A proline on a loop near the target's N-terminus stands out at this site, with the starting minibinder gathering tyrosine and valine side chains around it. The target is the Bacteriophage T5 Orf172 DNA-binding domain-containing protein from Pyruvatibacter mobilis, possibly just one domain of it. Nothing here has been tested at the bench; all structures and effects on binding are computed.

Target sequence: MTSDATGLRPTDNPAAGYVYLVKNPAWPGMVKVGSAADYEQRCRKYQTGDPYRAYEVIGALPFSDRLAAESAVLHELRDHHVSGEWFQVSEGRALHVLQTAPWEVLNELSTPPSD

Starting binder: SPSSYSERYVKLVDEIVDLLSDVNQLADHIEARPDGGYGDQLREAEELLAEAERKFAELKAVGNEEGKVSRRVVRRIEARIEEARRRIEAARAR

Predicted complex (target, then binder):
Amino acid sequence: MTSDATGLRPTDNPAAGYVYLVKNPAWPGMVKVGSAADYEQRCRKYQTGDPYRAYEVIGALPFSDRLAAESAVLHELRDHHVSGEWFQVSEGRALHVLQTAPWEVLNELSTPPSD
Amino acid sequence: SPSSYSERYVKLVDEIVDLLSDVNQLADHIEARPDGGYGDQLREAEELLAEAERKFAELKAVGNEEGKVSRRVVRRIEARIEEARRRIEAARAR
Repeated sequence: MTSDATGLRPTDNPAAGYVYLVKNPAWPGMVKVGSAADYEQRCRKYQTGDPYRAYEVIGALPFSDRLAAESAVLHELRDHHVSGEWFQVSEGRALHVLQTAPWEVLNELSTPPSD
Repeated sequence: SPSSYSERYVKLVDEIVDLLSDVNQLADHIEARPDGGYGDQLREAEELLAEAERKFAELKAVGNEEGKVSRRVVRRIEARIEEARRRIEAARAR
């Protein structure tokens, strides 16, 4: 699914791209949330800073507005926040949030403002 | 459509977001160290934020020149810059 859109997206929305989840055994039980136009390139950069090269992508999904989608995921996980974009949650829970939370926000963004 | 947002505009958005992600990662590390010892990381975060701010100014200028601006993207980047700035200022005050 996501591999056919790597590095390419419509220019109609300059924030189009991926929200992704990574883990690293150095921080057990935690998941990091991030966004990028090319998440594979971004995750390779993480590995450059890790001498054990232990970062692993748990999942990634494309969104028409990755900034809004990322914010929705961060907000939904906020009670599990540890530091920055790291959350003490299971991989399954984080994946569920990635699959569900952005749709509510992106649907709201397509609705005219109440004011 | 090739007349929507230019490749230059889209590239600037990507670069700014990536820089702010790097700043956020440094800020996470700094905030986890209440005892100090983060002067190099703070300096690096300040440099990356300044670069993101410079590119954000360029993004706005390019959008005006091209007559095509995403207000939503601009507001989201602005909010992320403000939050990054707040985190760096808090770290500097410790």

Each variant mutates the incumbent, meaning the best binder so far, and is compared with it.

How does P2N/N24D change affinity for the target? Binder P2 lies in a loop with no lasting contact, and N24, on the first helix, grazes target E85.

Prediction: It probably raises it, and this variant becomes the incumbent. N2 stays unengaged, and D24 sits near the like charge of E85, which hardly explains a gain. However, the binder shifts, bringing its D18 and S21 against target R42. That repositioning may be the benefit, though neither mutation can be credited alone.

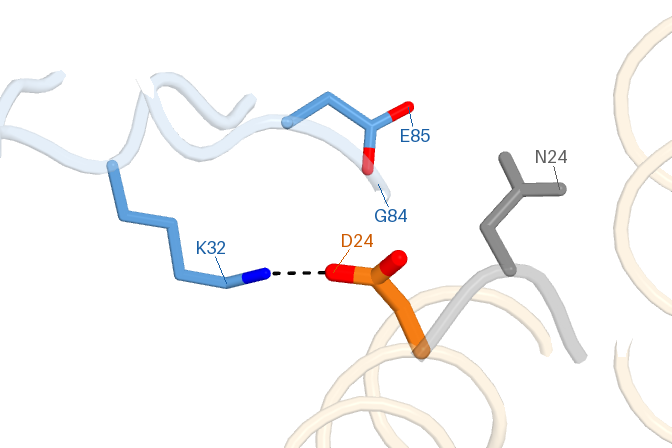
N24D beside target K32, G84 and E85, with the old side chain gray, the new one orange and target residues blue. Dashes in these pictures mark polar contacts in a single prediction; the discussion ignores those that don't recur across predictions.

Does R76I make this binder stickier to the target? R76, on the binder's third helix, rests against target L67.

Prediction: Yes, stickier, and I76 is carried forward. It keeps the L67 contact, and a compact hydrophobic side chain presumably suits that leucine better than a long, charged one.

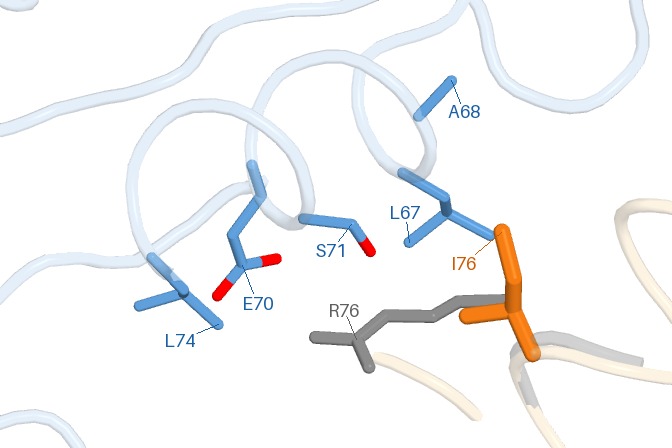
R76I near target L67, A68 and S71.

Could D28E/R80S weaken the interaction with the target? On the first helix, binder D28 touches target W27, pairs with K32 and hydrogen-bonds to W86. On the third, binder R80 forms a salt bridge with target E70.

Prediction: Yes, it likely weakens it greatly. E28 keeps K32 and W86, but S80 makes no stable contact, and binder H29 loses target W27 and Y55. The missing E70 bridge is a plausible cost, though the longer acid may contribute.

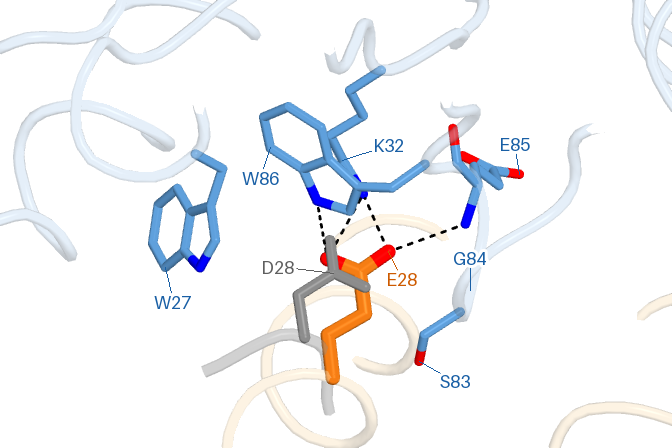
D28E among target W27, K32 and W86.

In which direction does Y5H/D22L push binding? Binder Y5 lies along the target's D12–P14 loop, with a backbone hydrogen bond to T11. Binder D22, on the first helix, bridges to target R42 and K45.

Prediction: Downward. H5 retains only P14, while L22 leans on target K45 and Y46. The new nonpolar contact apparently cannot repay the lost charge pairing and loop grip.

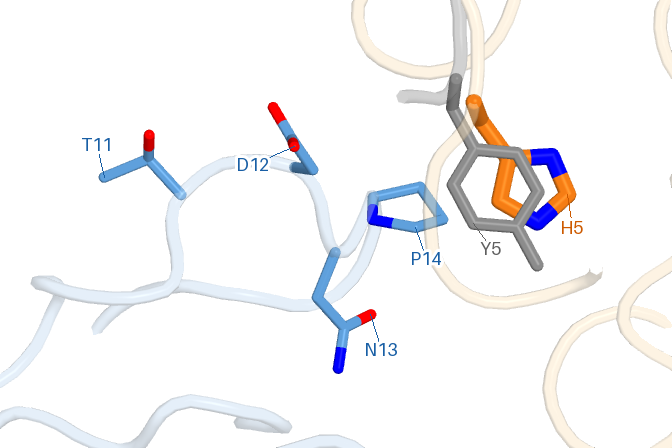
Y5H along target T11, D12, N13 and P14.

What does D14W do to affinity? D14, on the binder's first helix, forms a salt bridge with target R66.

Prediction: It probably lowers it sharply. Tryptophan lies against R66 but cannot balance its charge. Binder Y9 also leaves target P14, and binder D18 leaves K45, suggesting that the bulky ring disturbs the helix's seating.

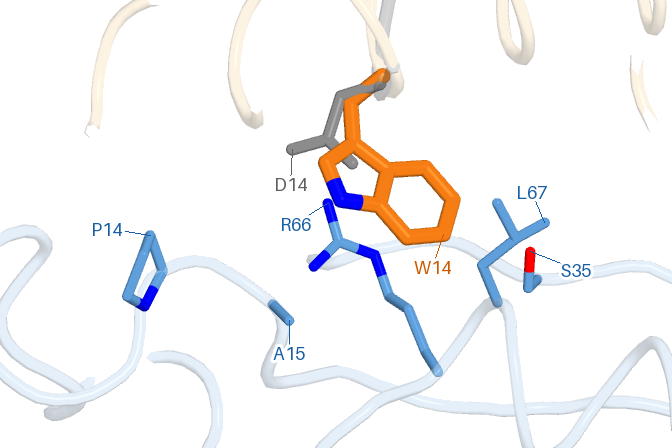
D14W near target P14, R66 and L67, with the old binder laid onto the new pose.

Is the binder stickier with S21A/Q25E? Both sit on its first helix: S21 touches target R42, while Q25 lies against target Y46 and G49 and hydrogen-bonds to the Y46 backbone.

Prediction: No, less sticky. A21 still meets R42 and E25 still meets Y46, but the hydrogen bond and G49 contact disappear. Glutamate lacks glutamine's amide donor, which may be the reason.

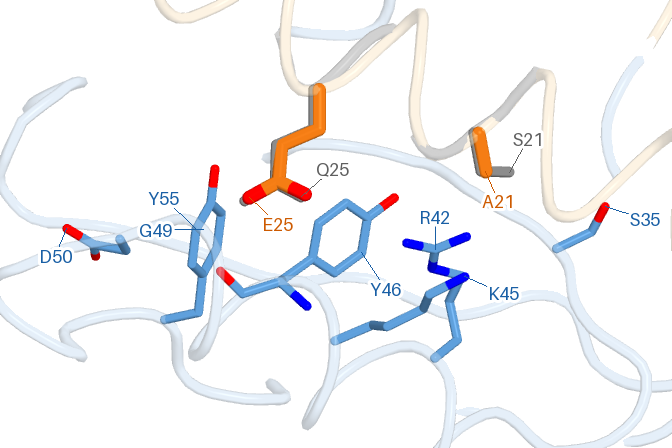
Q25E and S21A near target R42, Y46 and G49.

Might E31M/R87K weaken the interaction? Binder E31, on the first helix, only brushes target S83, and R87, on the third, brushes G84.

Prediction: Yes, it likely weakens it considerably. M31 finds no partner and K87 remains marginal. Farther off, binder D18, S21 and Q25 lose links to target K45, R42 and Y46, respectively. The mutated residues' own contacts do not explain this.

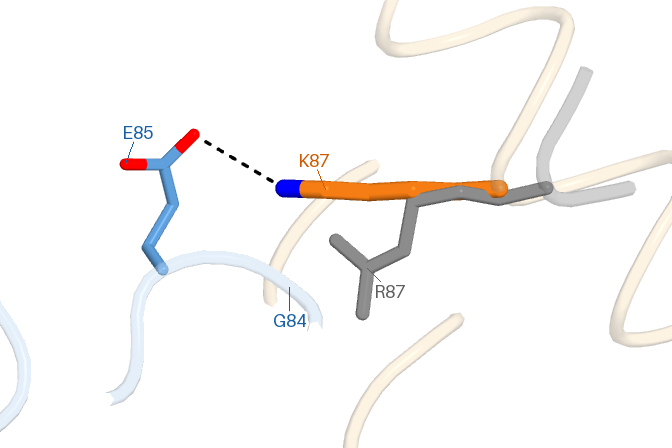
R87K beside target G84 and E85.

Which way does D24M push binding? In the incumbent, binder D24 forms a salt bridge with target K32 while lying near the acidic E85.

Prediction: Steeply downward. M24 makes no lasting contact, and the first helix loses links to target R42, K45 and Y46. Pairing with K32 seems to be worth more than any relief from repulsion by E85.

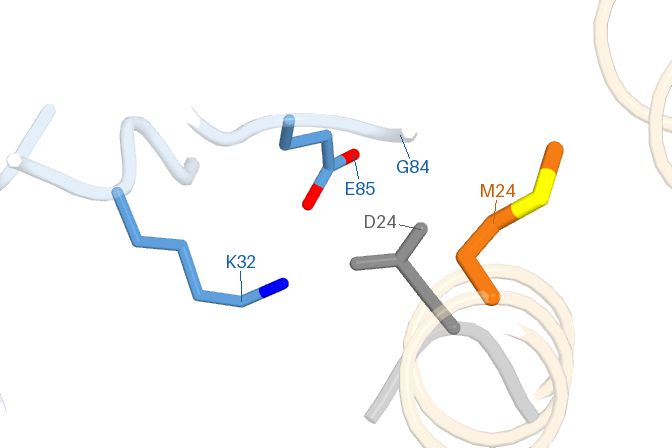
D24M near target K32, G84 and E85.

How does D18T/R80E change affinity? Binder D18, on the first helix, bridges to target R42 and K45 and has a hydrogen bond to R42 involving the backbone. Binder R80 pairs with target E70.

Prediction: It probably lowers it a great deal. T18 is disengaged, and E80 faces the like charges of target E70 and E85. Each mutation spoils a charge match, so both may be responsible.

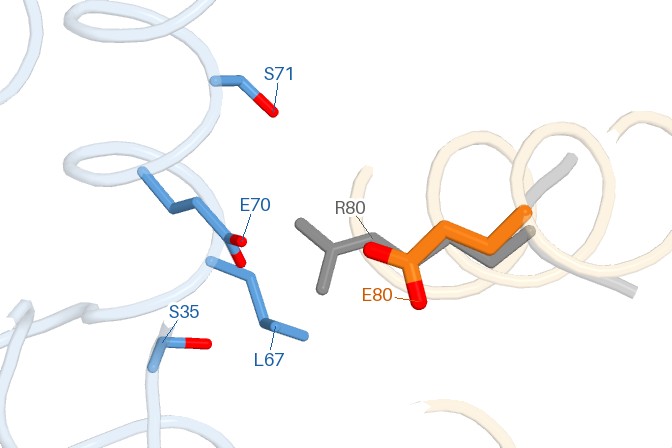
R80E near target L67, E70 and S71.

Does D22E/D24K make the binder stickier? Binder D22 pairs with target R42 and K45, and D24 with target K32, close to E85.

Prediction: No, far less sticky. The binder shifts, E22 loses its partners despite keeping its charge, and K24 merely skims target L74, G84 and E85. Side-chain length may matter at 22, while lysine at 24 cannot replace the bridge to K32.

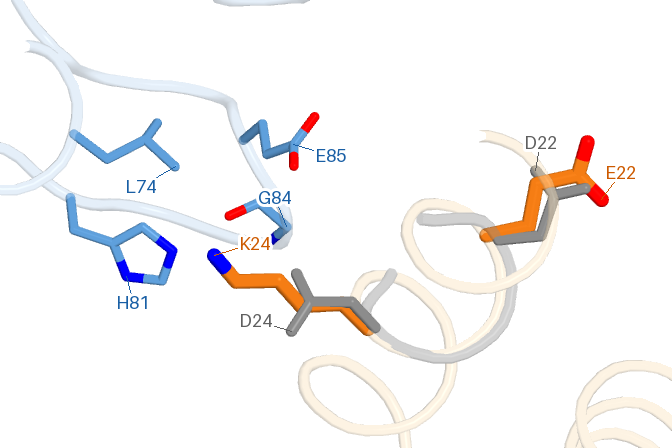
D24K and D22E with target L74, H81, G84 and E85, the old binder laid onto the new pose.

Could D18I weaken the interaction? Binder D18 engages the positive charges of target R42 and K45.

Prediction: Yes, likely by a wide margin. No reliable bound arrangement emerges, so the new contacts are unknown. Isoleucine, like the earlier threonine, is uncharged, which suggests that this basic patch needs an acid opposite it.

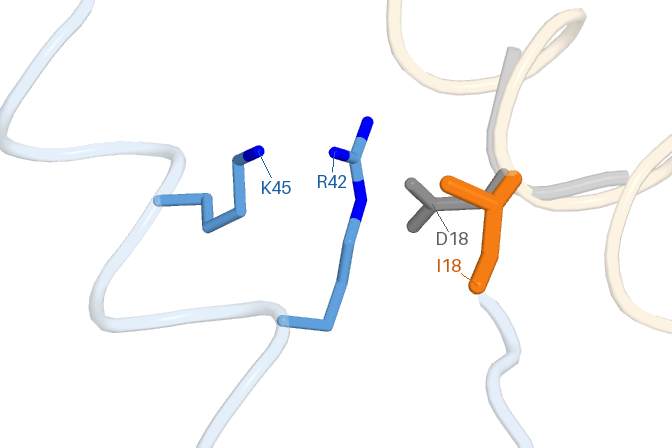
D18I by target R42 and K45.

In which direction does D28L/A32F push binding? Binder D28 engages target W27, K32 and W86, while binder A32, a helical turn along, grazes W27.

Prediction: Far downward. L28 meets both tryptophans, and F32 reaches target W27, M30 and V82. Yet D28's polar bonds vanish and the binder shifts, losing links to target R42 and K45. The added bulk may pull the helix out of register.

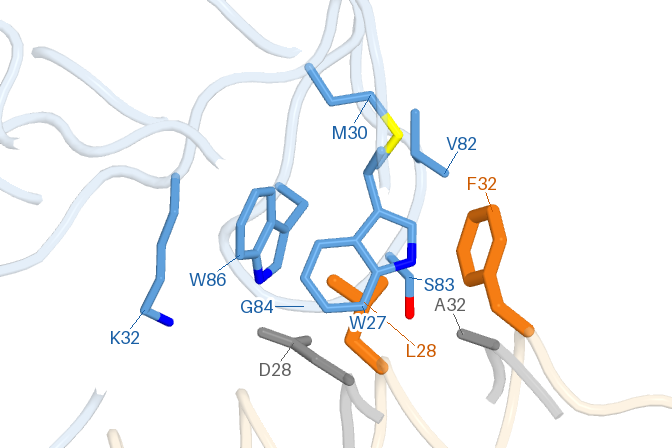
D28L and A32F among target W27, M30, V82 and W86.

How does affinity respond to S4V/D24N? In the binder's opening loop, S4 touches target T11 and hydrogen-bonds to D12. Binder D24 pairs with target K32.

Prediction: It probably falls steeply. V4 scarcely meets the target loop, and N24 trades the K32 bridge for a hydrogen bond to E85. Binder D18 also loses its salt bridges. This fits a need for acid at 24, though losing the serine hydroxyl may hurt too.

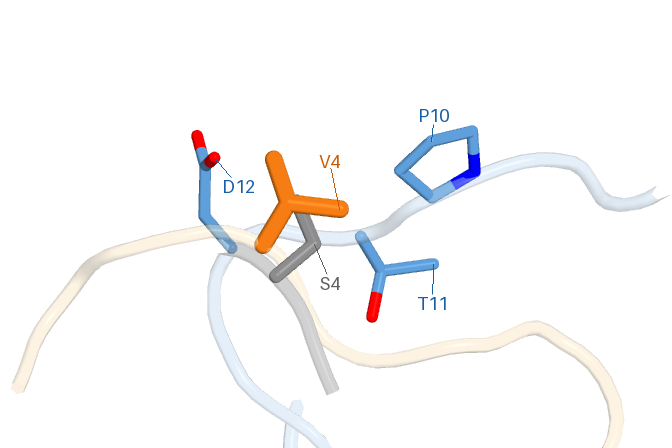
S4V beside target P10, T11 and D12.

Does Y5I/Q25N make the binder stickier? Binder Y5 follows the target loop from T11 to P14, and Q25 holds target Y46 and G49.

Prediction: No, much less sticky. The modelled placement is too uncertain to read contacts from. Both replacements are shorter and might fall short of their partners, but that is conjecture.

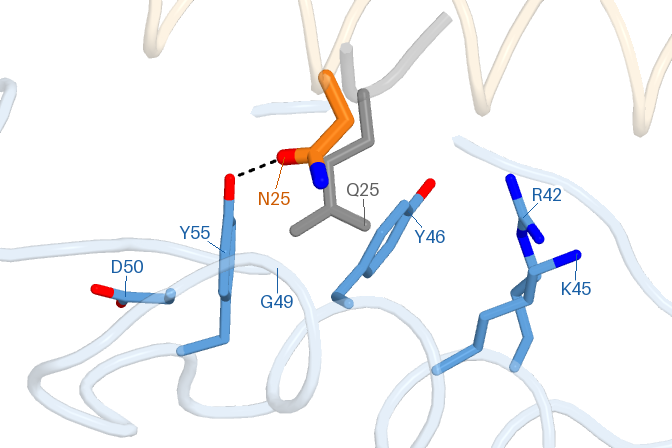
Q25N near target Y46, G49 and Y55.

Could D28W/H29M weaken the interaction? Binder D28 bonds to target K32 and W86, and its neighbour H29 hydrogen-bonds to target Y55. Both touch target W27.

Prediction: Yes, it likely weakens it. W28 spreads over target W27, M30, V82, S83 and W86, and M29 keeps W27. But the old polar bonds go, as do binder D18's links to R42 and K45. Broader packing seems a poor exchange for them.

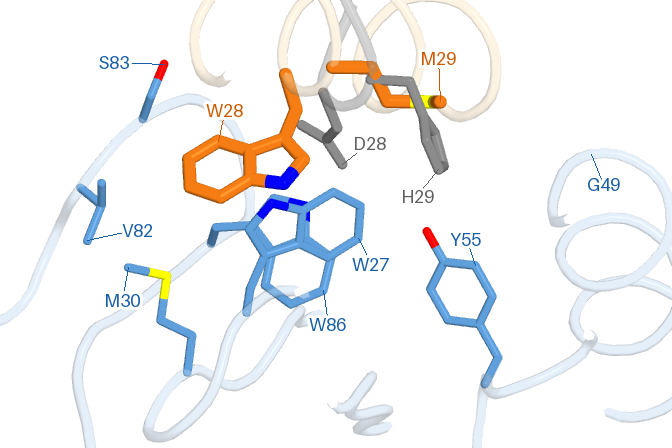
D28W and H29M among target W27, M30, Y55 and W86.

Which way does Q25R move binding? Binder Q25 hydrogen-bonds to the backbone of target Y46 and nestles against Y46 and G49.

Prediction: Strongly downward. R25 still touches Y46 but loses the hydrogen bond and brings positive charge close to target R42. Repulsion probably compounds the loss of glutamine's fit.

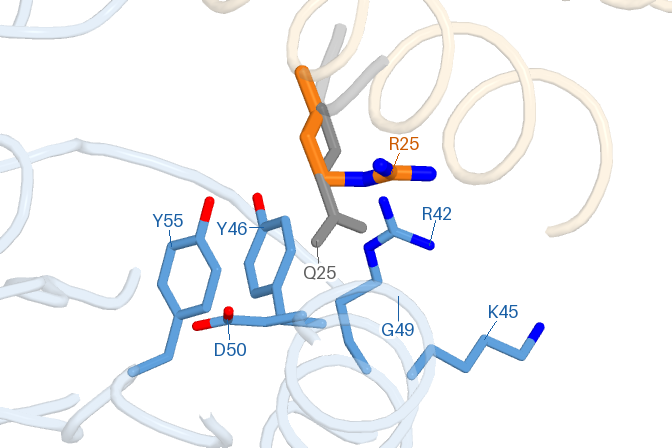
Q25R near target R42, K45 and Y46.

How does S21D/Q25F change affinity? Binder S21 rests on target R42, and Q25 on target Y46 and G49, bonded to the Y46 backbone.

Prediction: It probably lowers it. D21 gains a salt bridge to R42, and F25 contacts target Y46, G49 and Y55. However, the backbone bond goes, along with binder D24's bridge to target K32, and these losses may outweigh the gains.

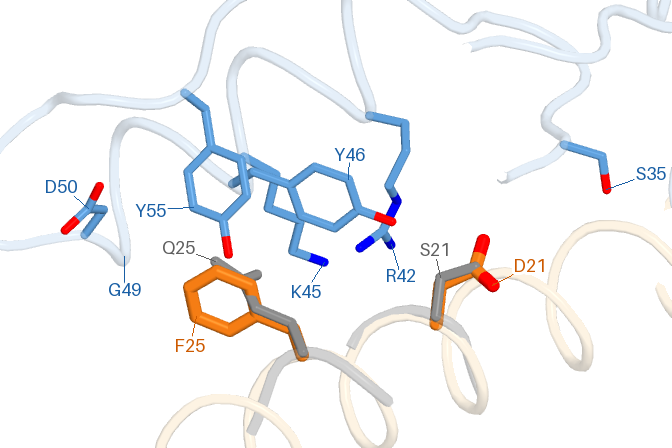
Q25F and S21D near target R42, Y46, G49 and Y55.

Does E65R/R80K make the binder stickier? E65, on its second helix, has no lasting target contact, while R80 pairs with target E70.

Prediction: Yes, stickier, and this variant becomes the incumbent. K80 preserves the E70 bridge, R65 stays unengaged, and binder H29 picks up target D50. Keeping a positive charge at 80 makes chemical sense, but the contacts do not reveal which mutation brings the gain.

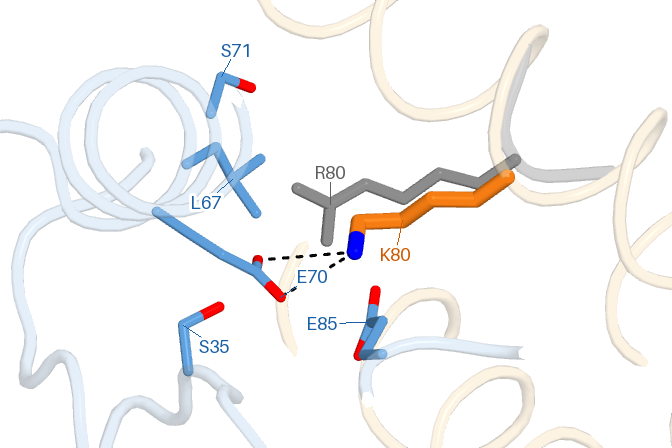
R80K near target L67, E70 and S71.

Could A32M weaken the interaction? Binder A32, on the first helix, makes only glancing contact with target W27.

Prediction: Unlikely; it should stay similar, and the incumbent is kept. M32 settles against target A26 and W27 while binder H29 loses target D50, so the changes may cancel.

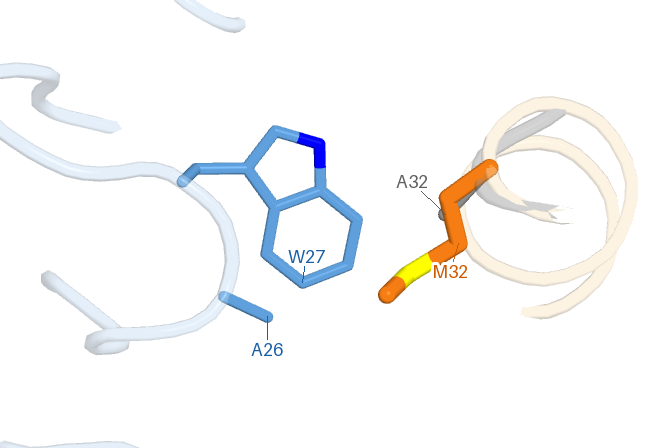
A32M beside target A26 and W27.

The best design overall carries P2N/N24D/E65R/R76I/R80K. It is predicted to bind far better than the starting binder, with a confidently modelled interface.

Final binder: SNSSYSERYVKLVDEIVDLLSDVDQLADHIEARPDGGYGDQLREAEELLAEAERKFAELKAVGNREGKVSRRVVRIIEAKIEEARRRIEAARAR

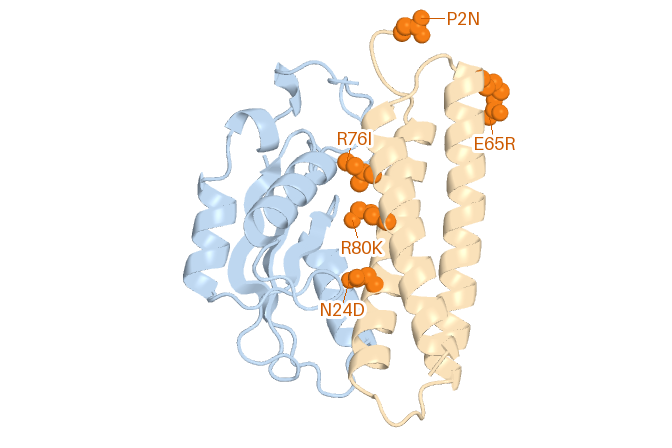
The final complex, with the target pale blue, the binder pale orange and side chains that differ from the start as orange spheres.

What does this target want from a binder? Above all, the predictions favor aspartates along the first helix: D14 facing target R66, D18 and D22 facing R42 and K45, and D24 and D28 facing K32. The evidence is cleanest at 14, 18 and 24, where single mutations are each predicted to cost a great deal.

Around those acids, they favor glutamine at 25 for the backbone of target Y46, and retaining H29 beside target W27 and Y55. Binder S4, Y5, Y9 and V10 cover the target's T11–P14 loop, although mutations there came only in pairs. Target L67 suits hydrophobic partners, here V17, V73 and I76, and target E70 suits a positive charge at 80.

The predictions argue against lengthening or neutralizing the aspartates, placing positive charge beside target R42, or putting an acid opposite target E70. They also discourage trading salt bridges and hydrogen bonds for hydrophobic bulk, even where the larger side chain touches more of the target.